The binder covered a patch of a Trm112p-domain-containing protein from Agaricomycetes, where hydrophobic side chains from two helices lie beside loops and the two ends of the chain. The structures and binding effects described here came from calculation rather than experiment.

Target sequence: MVRLITHNILACHAKGCTSNNFPLQFQDVSIELREAEFNADFLRGFLPRLEWPALVGAARQLGDTSLPEEQPEMIDDEFLQKLHHVLLEIHVEEGAMVCPNCKHVYPISNGIPNMLLAEHEIG

Starting binder, a 93-residue minibinder: NKKMQKLIKKLKIYLPILLEDLPAFDRIEVRAAEDDLGEILEFTAYANIDDEEEIEENRKQLPQKIRSILRKKYRFRVYFIHKGKIIARFIHN

The binder's first helix lay across target I5, I9, F46 and R49 and reached the N-terminus. Its second helix followed the target loops around H13 and M115. Each variant was made from, and compared with, the best design so far, called the reference. All mutations were in the binder.

S68→L replaced a serine that hydrogen-bonded to the backbone of target A11 and touched H13. Predicted binding was greatly reduced, and no reliable complex emerged. Leucine probably crowded a close approach to the target backbone, and it has no hydroxyl to offer there.

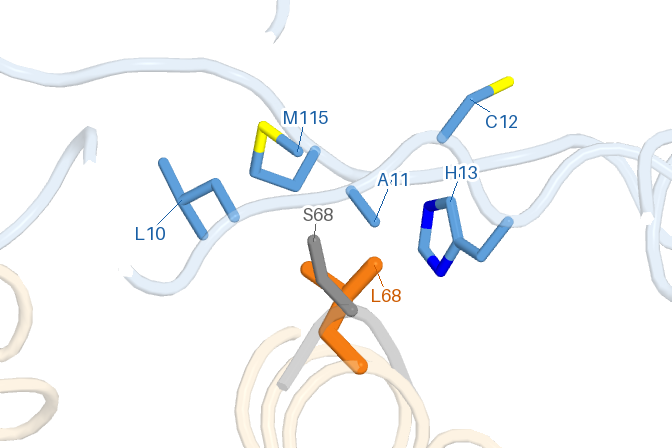
S68→L near target A11 and H13, with the old side chain gray, the new one orange and target residues blue. Dashes in these pictures mark polar contacts in a single prediction; only those that persist from model to model count as bonds in the text.

D21→S + Q64→R + S68→D changed that serine, an aspartate bonded to the backbone of target M1, and a glutamine lying against target H13, M115, L116 and L117. The variant was predicted to bind far more weakly. Its placement was uncertain, and no single mutation could be blamed.

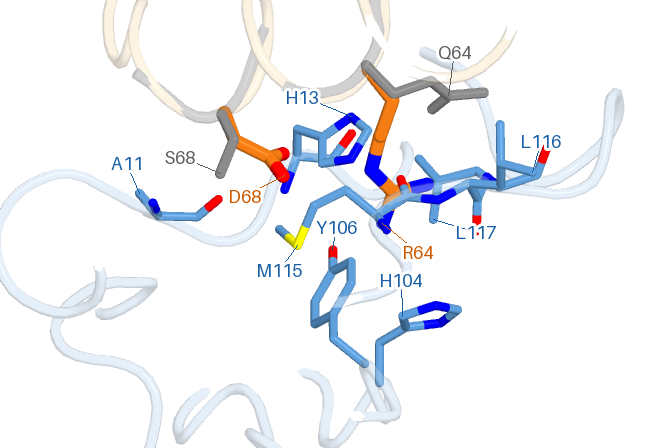
Q64→R + S68→D, overlaid on the reference pose, near target A11, H13 and M115.

Q64→R alone altered the same glutamine, which also bonded to the backbone of target L117. Predicted affinity was lower, again without a dependable pose. A long, charged arginine may have suited this partly hydrophobic site poorly, although the loss was smaller than with the triple mutation.

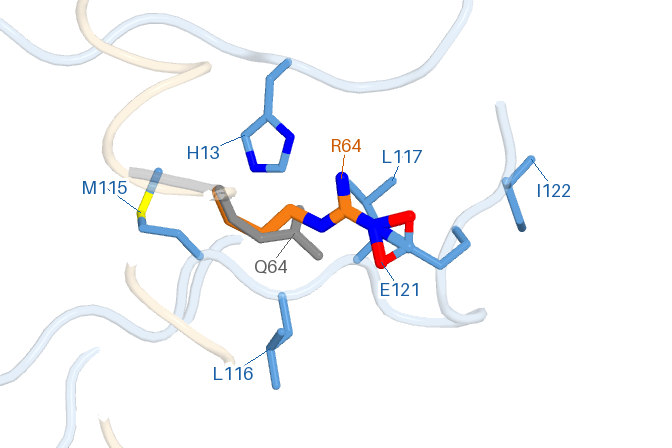
Q64→R beside target H13, M115, L116 and L117.

R71→Y removed an arginine, in a binder loop, that touched target A11 and F22, bonded to the N8 backbone and formed a salt bridge with E51. The mutation was predicted to be severely damaging. No convincing complex was obtained, but tyrosine plainly lacks the positive charge that complemented the glutamate.

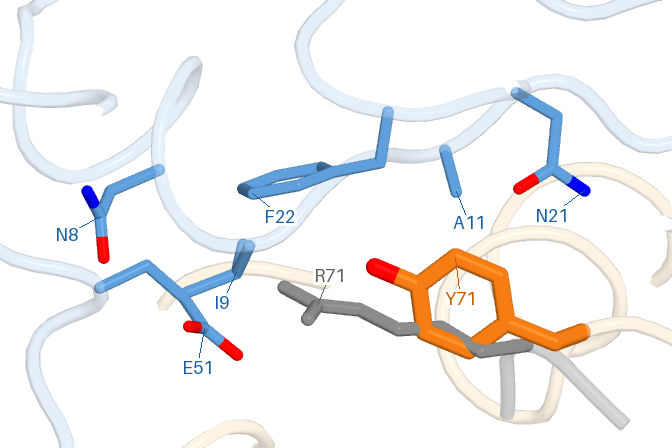
R71→Y, overlaid on the reference pose, near target N8, F22 and E51.

K65→F replaced a lysine that bonded to the backbone of target P113 and rested on M115. This variant was predicted to bind much more tightly and became the reference. The phenylalanine nestled against target L10, P113 and M115. Covering these nonpolar side chains with a ring apparently outweighed the lost hydrogen bond.

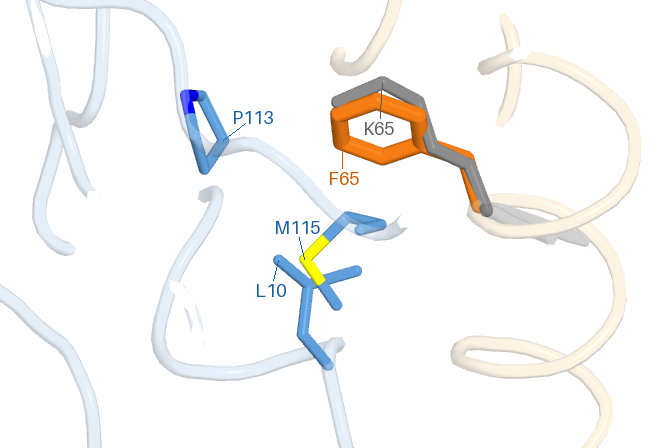
K65→F beside target L10, P113 and M115.

R71→Q exchanged the arginine that now bonded to the backbones of target N8 and I9 while still pairing with E51. It was expected to reduce affinity. Glutamine found other partners, target N21 and the C12 backbone, but gave up the salt bridge and the contacts with A11 and F22. Neutral hydrogen bonds seemed an inadequate substitute.

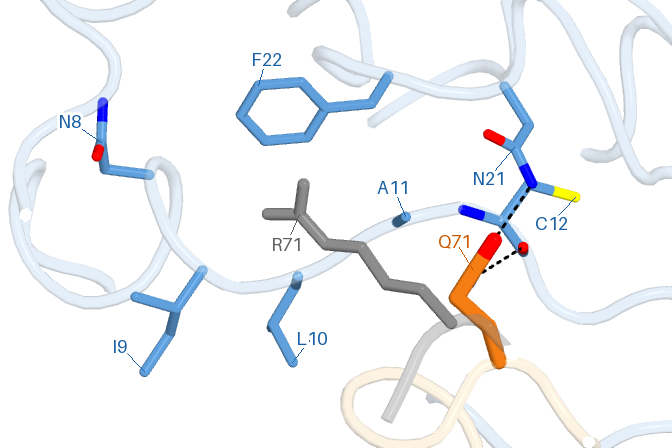
R71→Q near target N8, C12, N21 and F22.

D21→F altered the aspartate that bonded to the target M1 backbone and touched P113. Predicted binding was essentially unchanged, and the mutation was not kept. The ring met target M1, V2, T6, I112 and P113, so added hydrophobic contact may have merely offset the loss of the hydrogen bond.

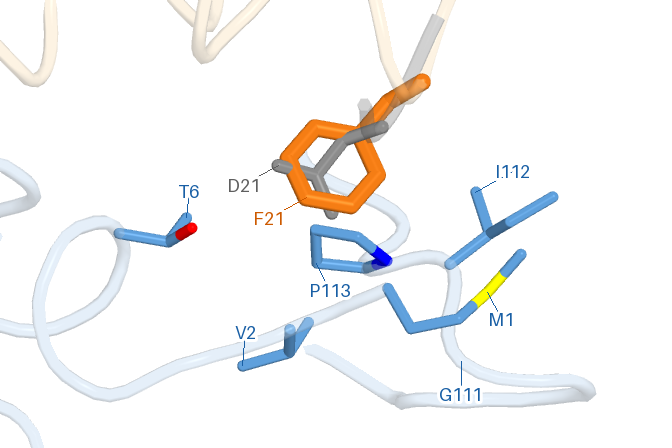
D21→F among target M1, V2, T6, I112 and P113.

L18→H changed a first-helix leucine that only grazed target I9 and L10. Predicted affinity was far lower, and the binder could not be placed with confidence. Such marginal contacts did not explain the loss. A polar ring may have disturbed the binder's own packing or the greasy edge of the interface.

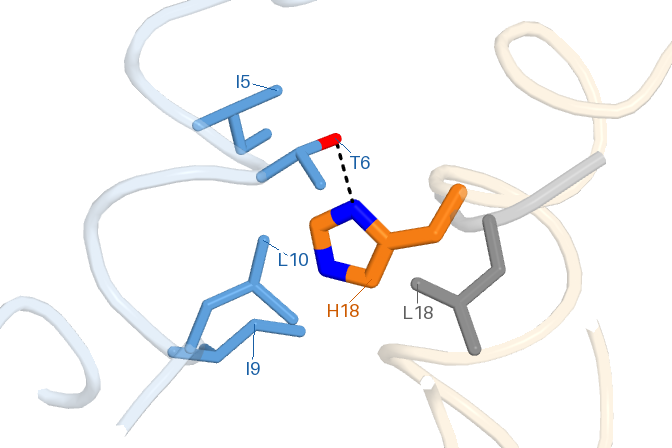
L18→H near target I9 and L10.

Q64→L + I69→V changed the glutamine against target H13, M115 and L116, and an isoleucine against target I9. The pair was expected to reduce affinity sharply. Both new residues retained those neighbors, leaving the cause unclear. Lost polarity at 64 or a looser fit from the smaller valine could have contributed.

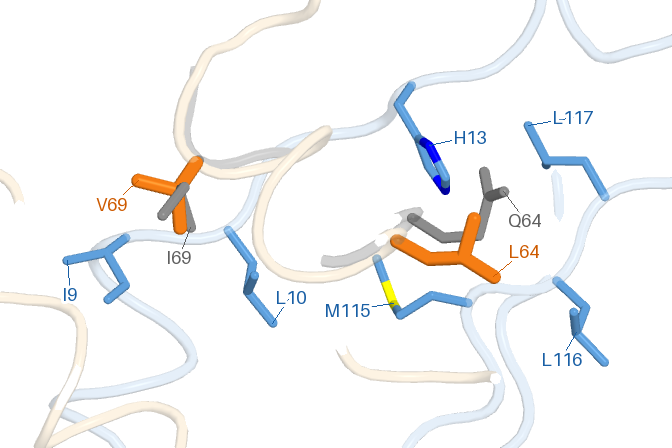
Q64→L + I69→V near target I9, H13, M115 and L116.

Y14→R replaced a tyrosine spanning target I9, F46 and R49. Predicted binding was strongly reduced. Arginine kept only the I9 contact, probably because it lacked a ring to cover F46 and brought a positive charge close to the target's own arginine.

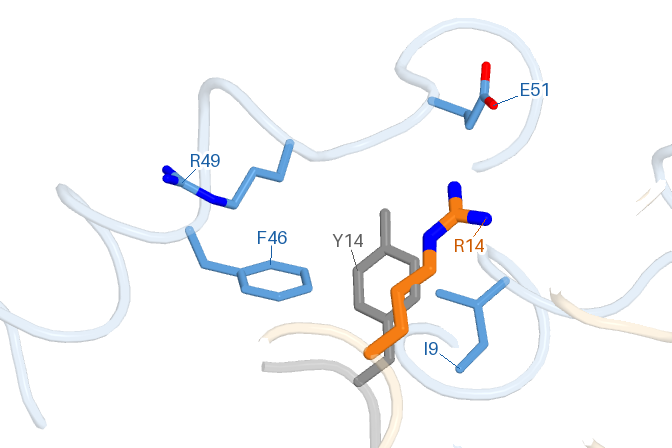
Y14→R near target I9, F46 and R49.

Y14→M + R67→S changed that tyrosine and an arginine bonded to both the side chain and backbone of target H13. The variant was predicted to bind more weakly. Methionine also reached only I9, while serine held H13 but not its backbone. The result was consistent with a preference for a ring at 14, though the two effects were not separated.

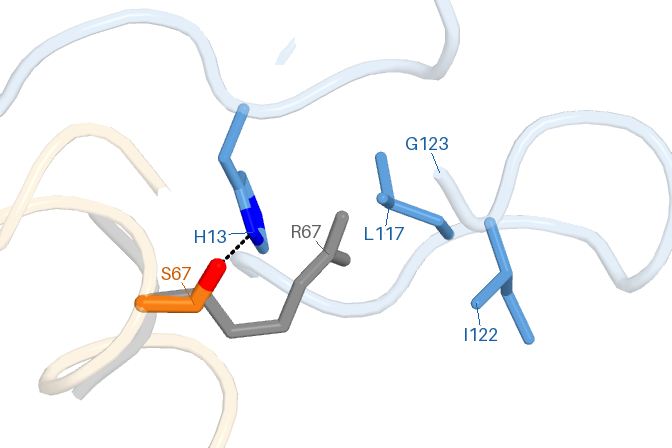
R67→S near target H13, I122 and G123.

E20→D + Q64→E + F65→W altered a glutamate beside target M1 and R3, the glutamine against target H13, M115 and L116, and the phenylalanine on target L10, P113 and M115. Together they were predicted to be highly damaging. Aspartate formed a salt bridge with R3, and tryptophan additionally reached T6, but binder S68 lost its main-chain bond to target A11. The larger ring or the new charge at 64 may have unsettled the second helix.

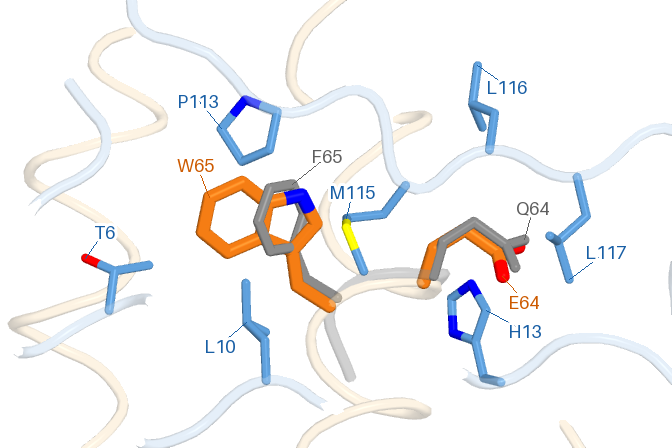
Q64→E + F65→W near target T6, L10, H13, P113 and M115.

I17→Y + R67→M replaced an isoleucine on target I5, I9 and F46 and the arginine bonded to target H13. The combination was predicted to be tolerated, with no clear gain, and was set aside. Tyrosine kept I5 but traded I9 and F46 for R3, F42 and L88. Methionine touched H13 without bonding to it, and binder R71 lost its salt bridge. Gains and losses may have canceled.

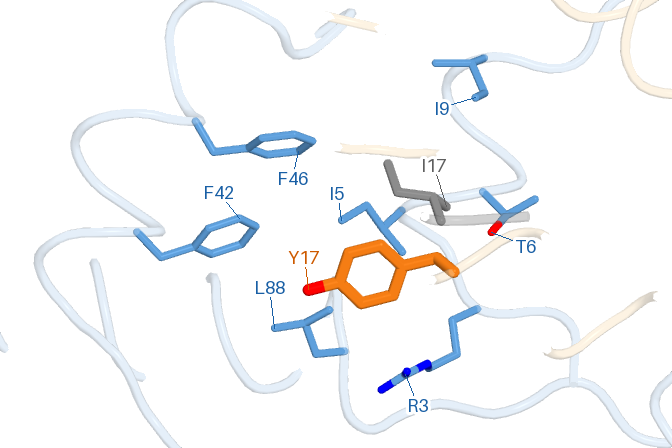
I17→Y among target R3, I5, F42 and L88.

Q61→F + I69→E + R71→Y changed a glutamine bonded to target N114 and the M115 backbone, the isoleucine on target I9, and the arginine paired with target E51. Predicted affinity was much lower, with no trustworthy pose. R71→Y had already fared badly alone. Losing the glutamine's bonds and putting a charge against I9 could have added to the harm.

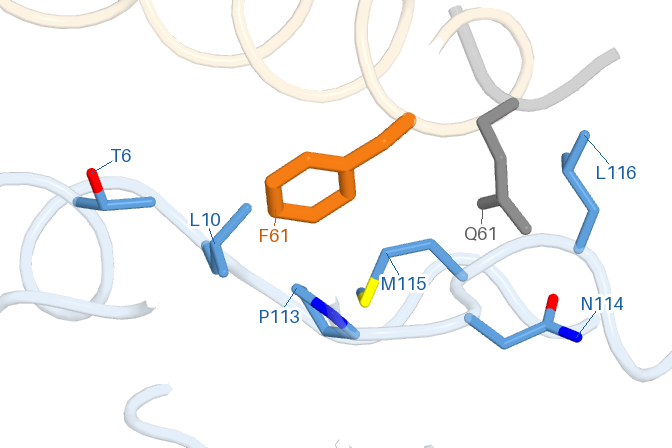
Q61→F near target N114, M115 and L116.

F65→R + R67→V replaced the ring on target L10, P113 and M115 and the arginine at target H13. This was expected to reduce affinity greatly. The new arginine bonded to the P113 backbone and missed L10, much like the original lysine, while valine touched H13 without hydrogen bonds. Undoing the aromatic contact was a plausible cause, though it was not isolated here.

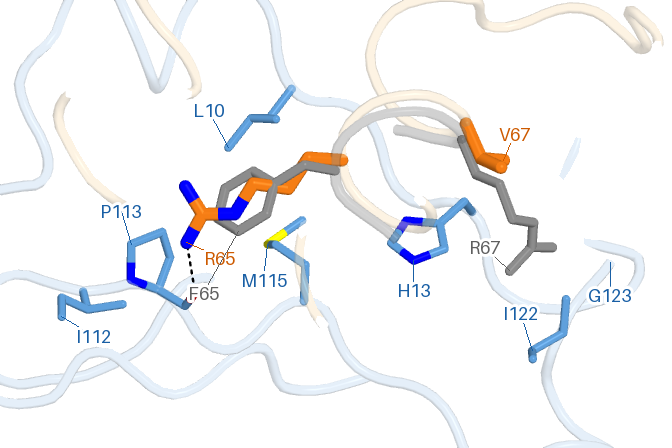
F65→R + R67→V near target L10, H13, P113 and M115.

I13→L + E20→D changed an isoleucine against target F46 and R49, and the glutamate that touched target R3 and shared a main-chain bond with M1. Predicted binding was improved, and both mutations entered the reference. Leucine kept the same neighbors, while aspartate preserved the M1 bond and formed a salt bridge with R3. The shorter acid may have been better positioned, but leucine could also have helped, since it favors helices.

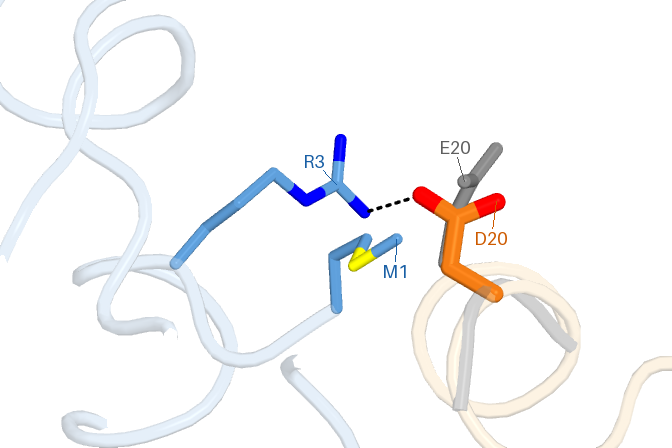
E20→D beside target M1 and R3.

Y14→F + Q61→S + Q64→R altered the tyrosine on target I9, F46 and R49, the glutamine bonded to target N114 and M115, and the glutamine now bonded to target H13. The variant was predicted to bind much more weakly. Phenylalanine retained the tyrosine's contacts, but serine lost its predecessor's bonds and scarcely reached L116. Arginine gained I122 but lost the H13 bond. The second-helix mutations were therefore the likelier causes.

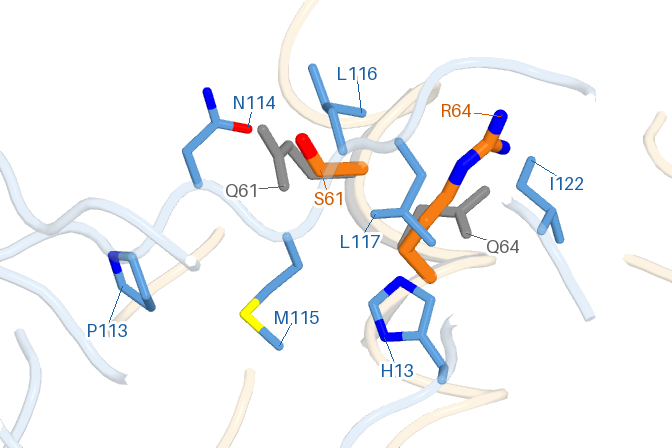
Q61→S + Q64→R near target H13, N114, M115, L116 and I122.

P16→I + Q64→H + R67→K changed a proline with no lasting target contact and the glutamine and arginine that both bonded to target H13. The set was predicted to be advantageous and became the reference. Histidine lay against target H13, M115 and L116 and extended to L117 and I122. Lysine touched H13 and bonded to the backbone of the C-terminal G123. Isoleucine stayed clear of the target, but removing proline may have steadied the first helix. Credit could not be divided among them.

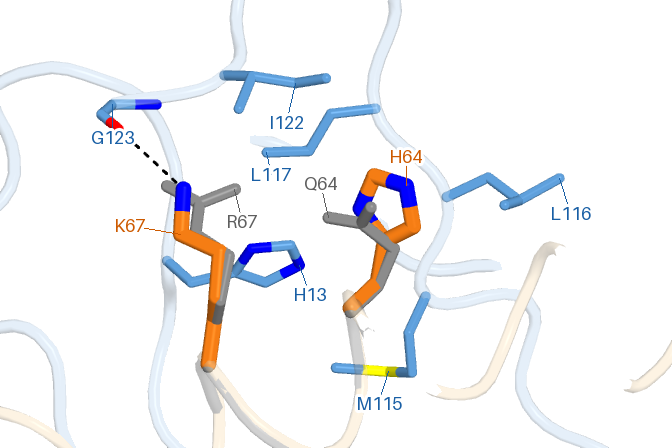
Q64→H + R67→K near target H13, L117, I122 and G123.

K10→T + H64→I + K67→A replaced a lysine that just brushed target R49, the histidine spanning target H13 to I122, and the lysine bonded to target G123. Predicted affinity was markedly lower. Threonine gained a hydrogen bond to R49, but isoleucine lost L117 and I122, and alanine made no persistent contact. Releasing the target's C-terminal segment probably cost more than the new bond returned.

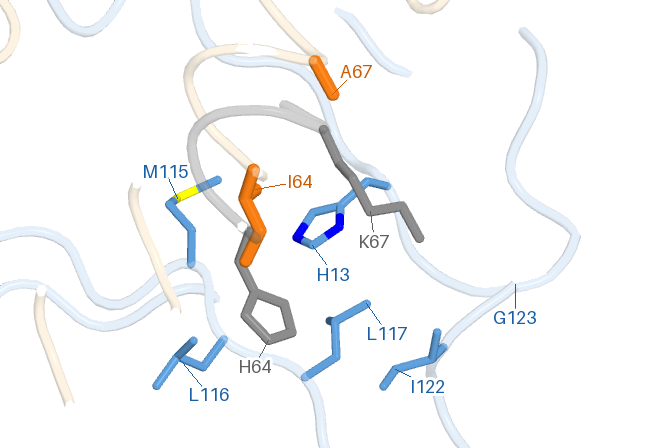
H64→I + K67→A near target H13, L117, I122 and G123.

The best design carried I13→L + P16→I + E20→D + Q64→H + K65→F + R67→K. It had a confidently modeled interface and was predicted to bind far more tightly than the starting binder.

Final sequence: NKKMQKLIKKLKLYLIILLDDLPAFDRIEVRAAEDDLGEILEFTAYANIDDEEEIEENRKQLPHFIKSILRKKYRFRVYFIHKGKIIARFIHN

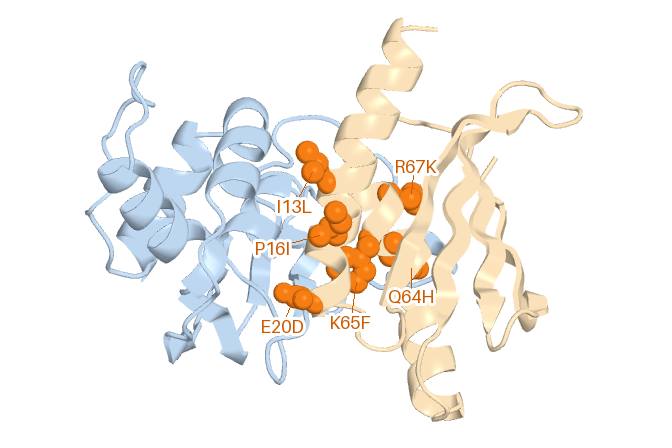
The final complex, with the target pale blue, the binder pale orange and side chains that differ from the start shown as orange spheres.

Overall, the predictions favored hydrophobic cover for the target's nonpolar patches, bordered by well-placed polar groups. The clearest preference was for phenylalanine at binder position 65, against target P113 and M115. Binder L13, Y14, I17, L18 and I69 covered the patch formed by target I5, I9 and F46, where a ring at 14 and a nonpolar residue at 18 were favored.

Among the binder's polar positions, the predictions favored a small serine at 68 against the target A11 backbone and arginine at 71 opposite target E51. With less certainty, because they were only changed in combination, they supported aspartate at 20 facing target R3, glutamine at 61 for target N114, and histidine at 64 with lysine at 67 to hold the target's C-terminal segment. Position 21 accepted either aspartate or phenylalanine. The choices to avoid, by these predictions, were arginine at 14 or 64, histidine at 18, a long basic side chain at 65, added bulk at 68, and loss of the positive charge at 71.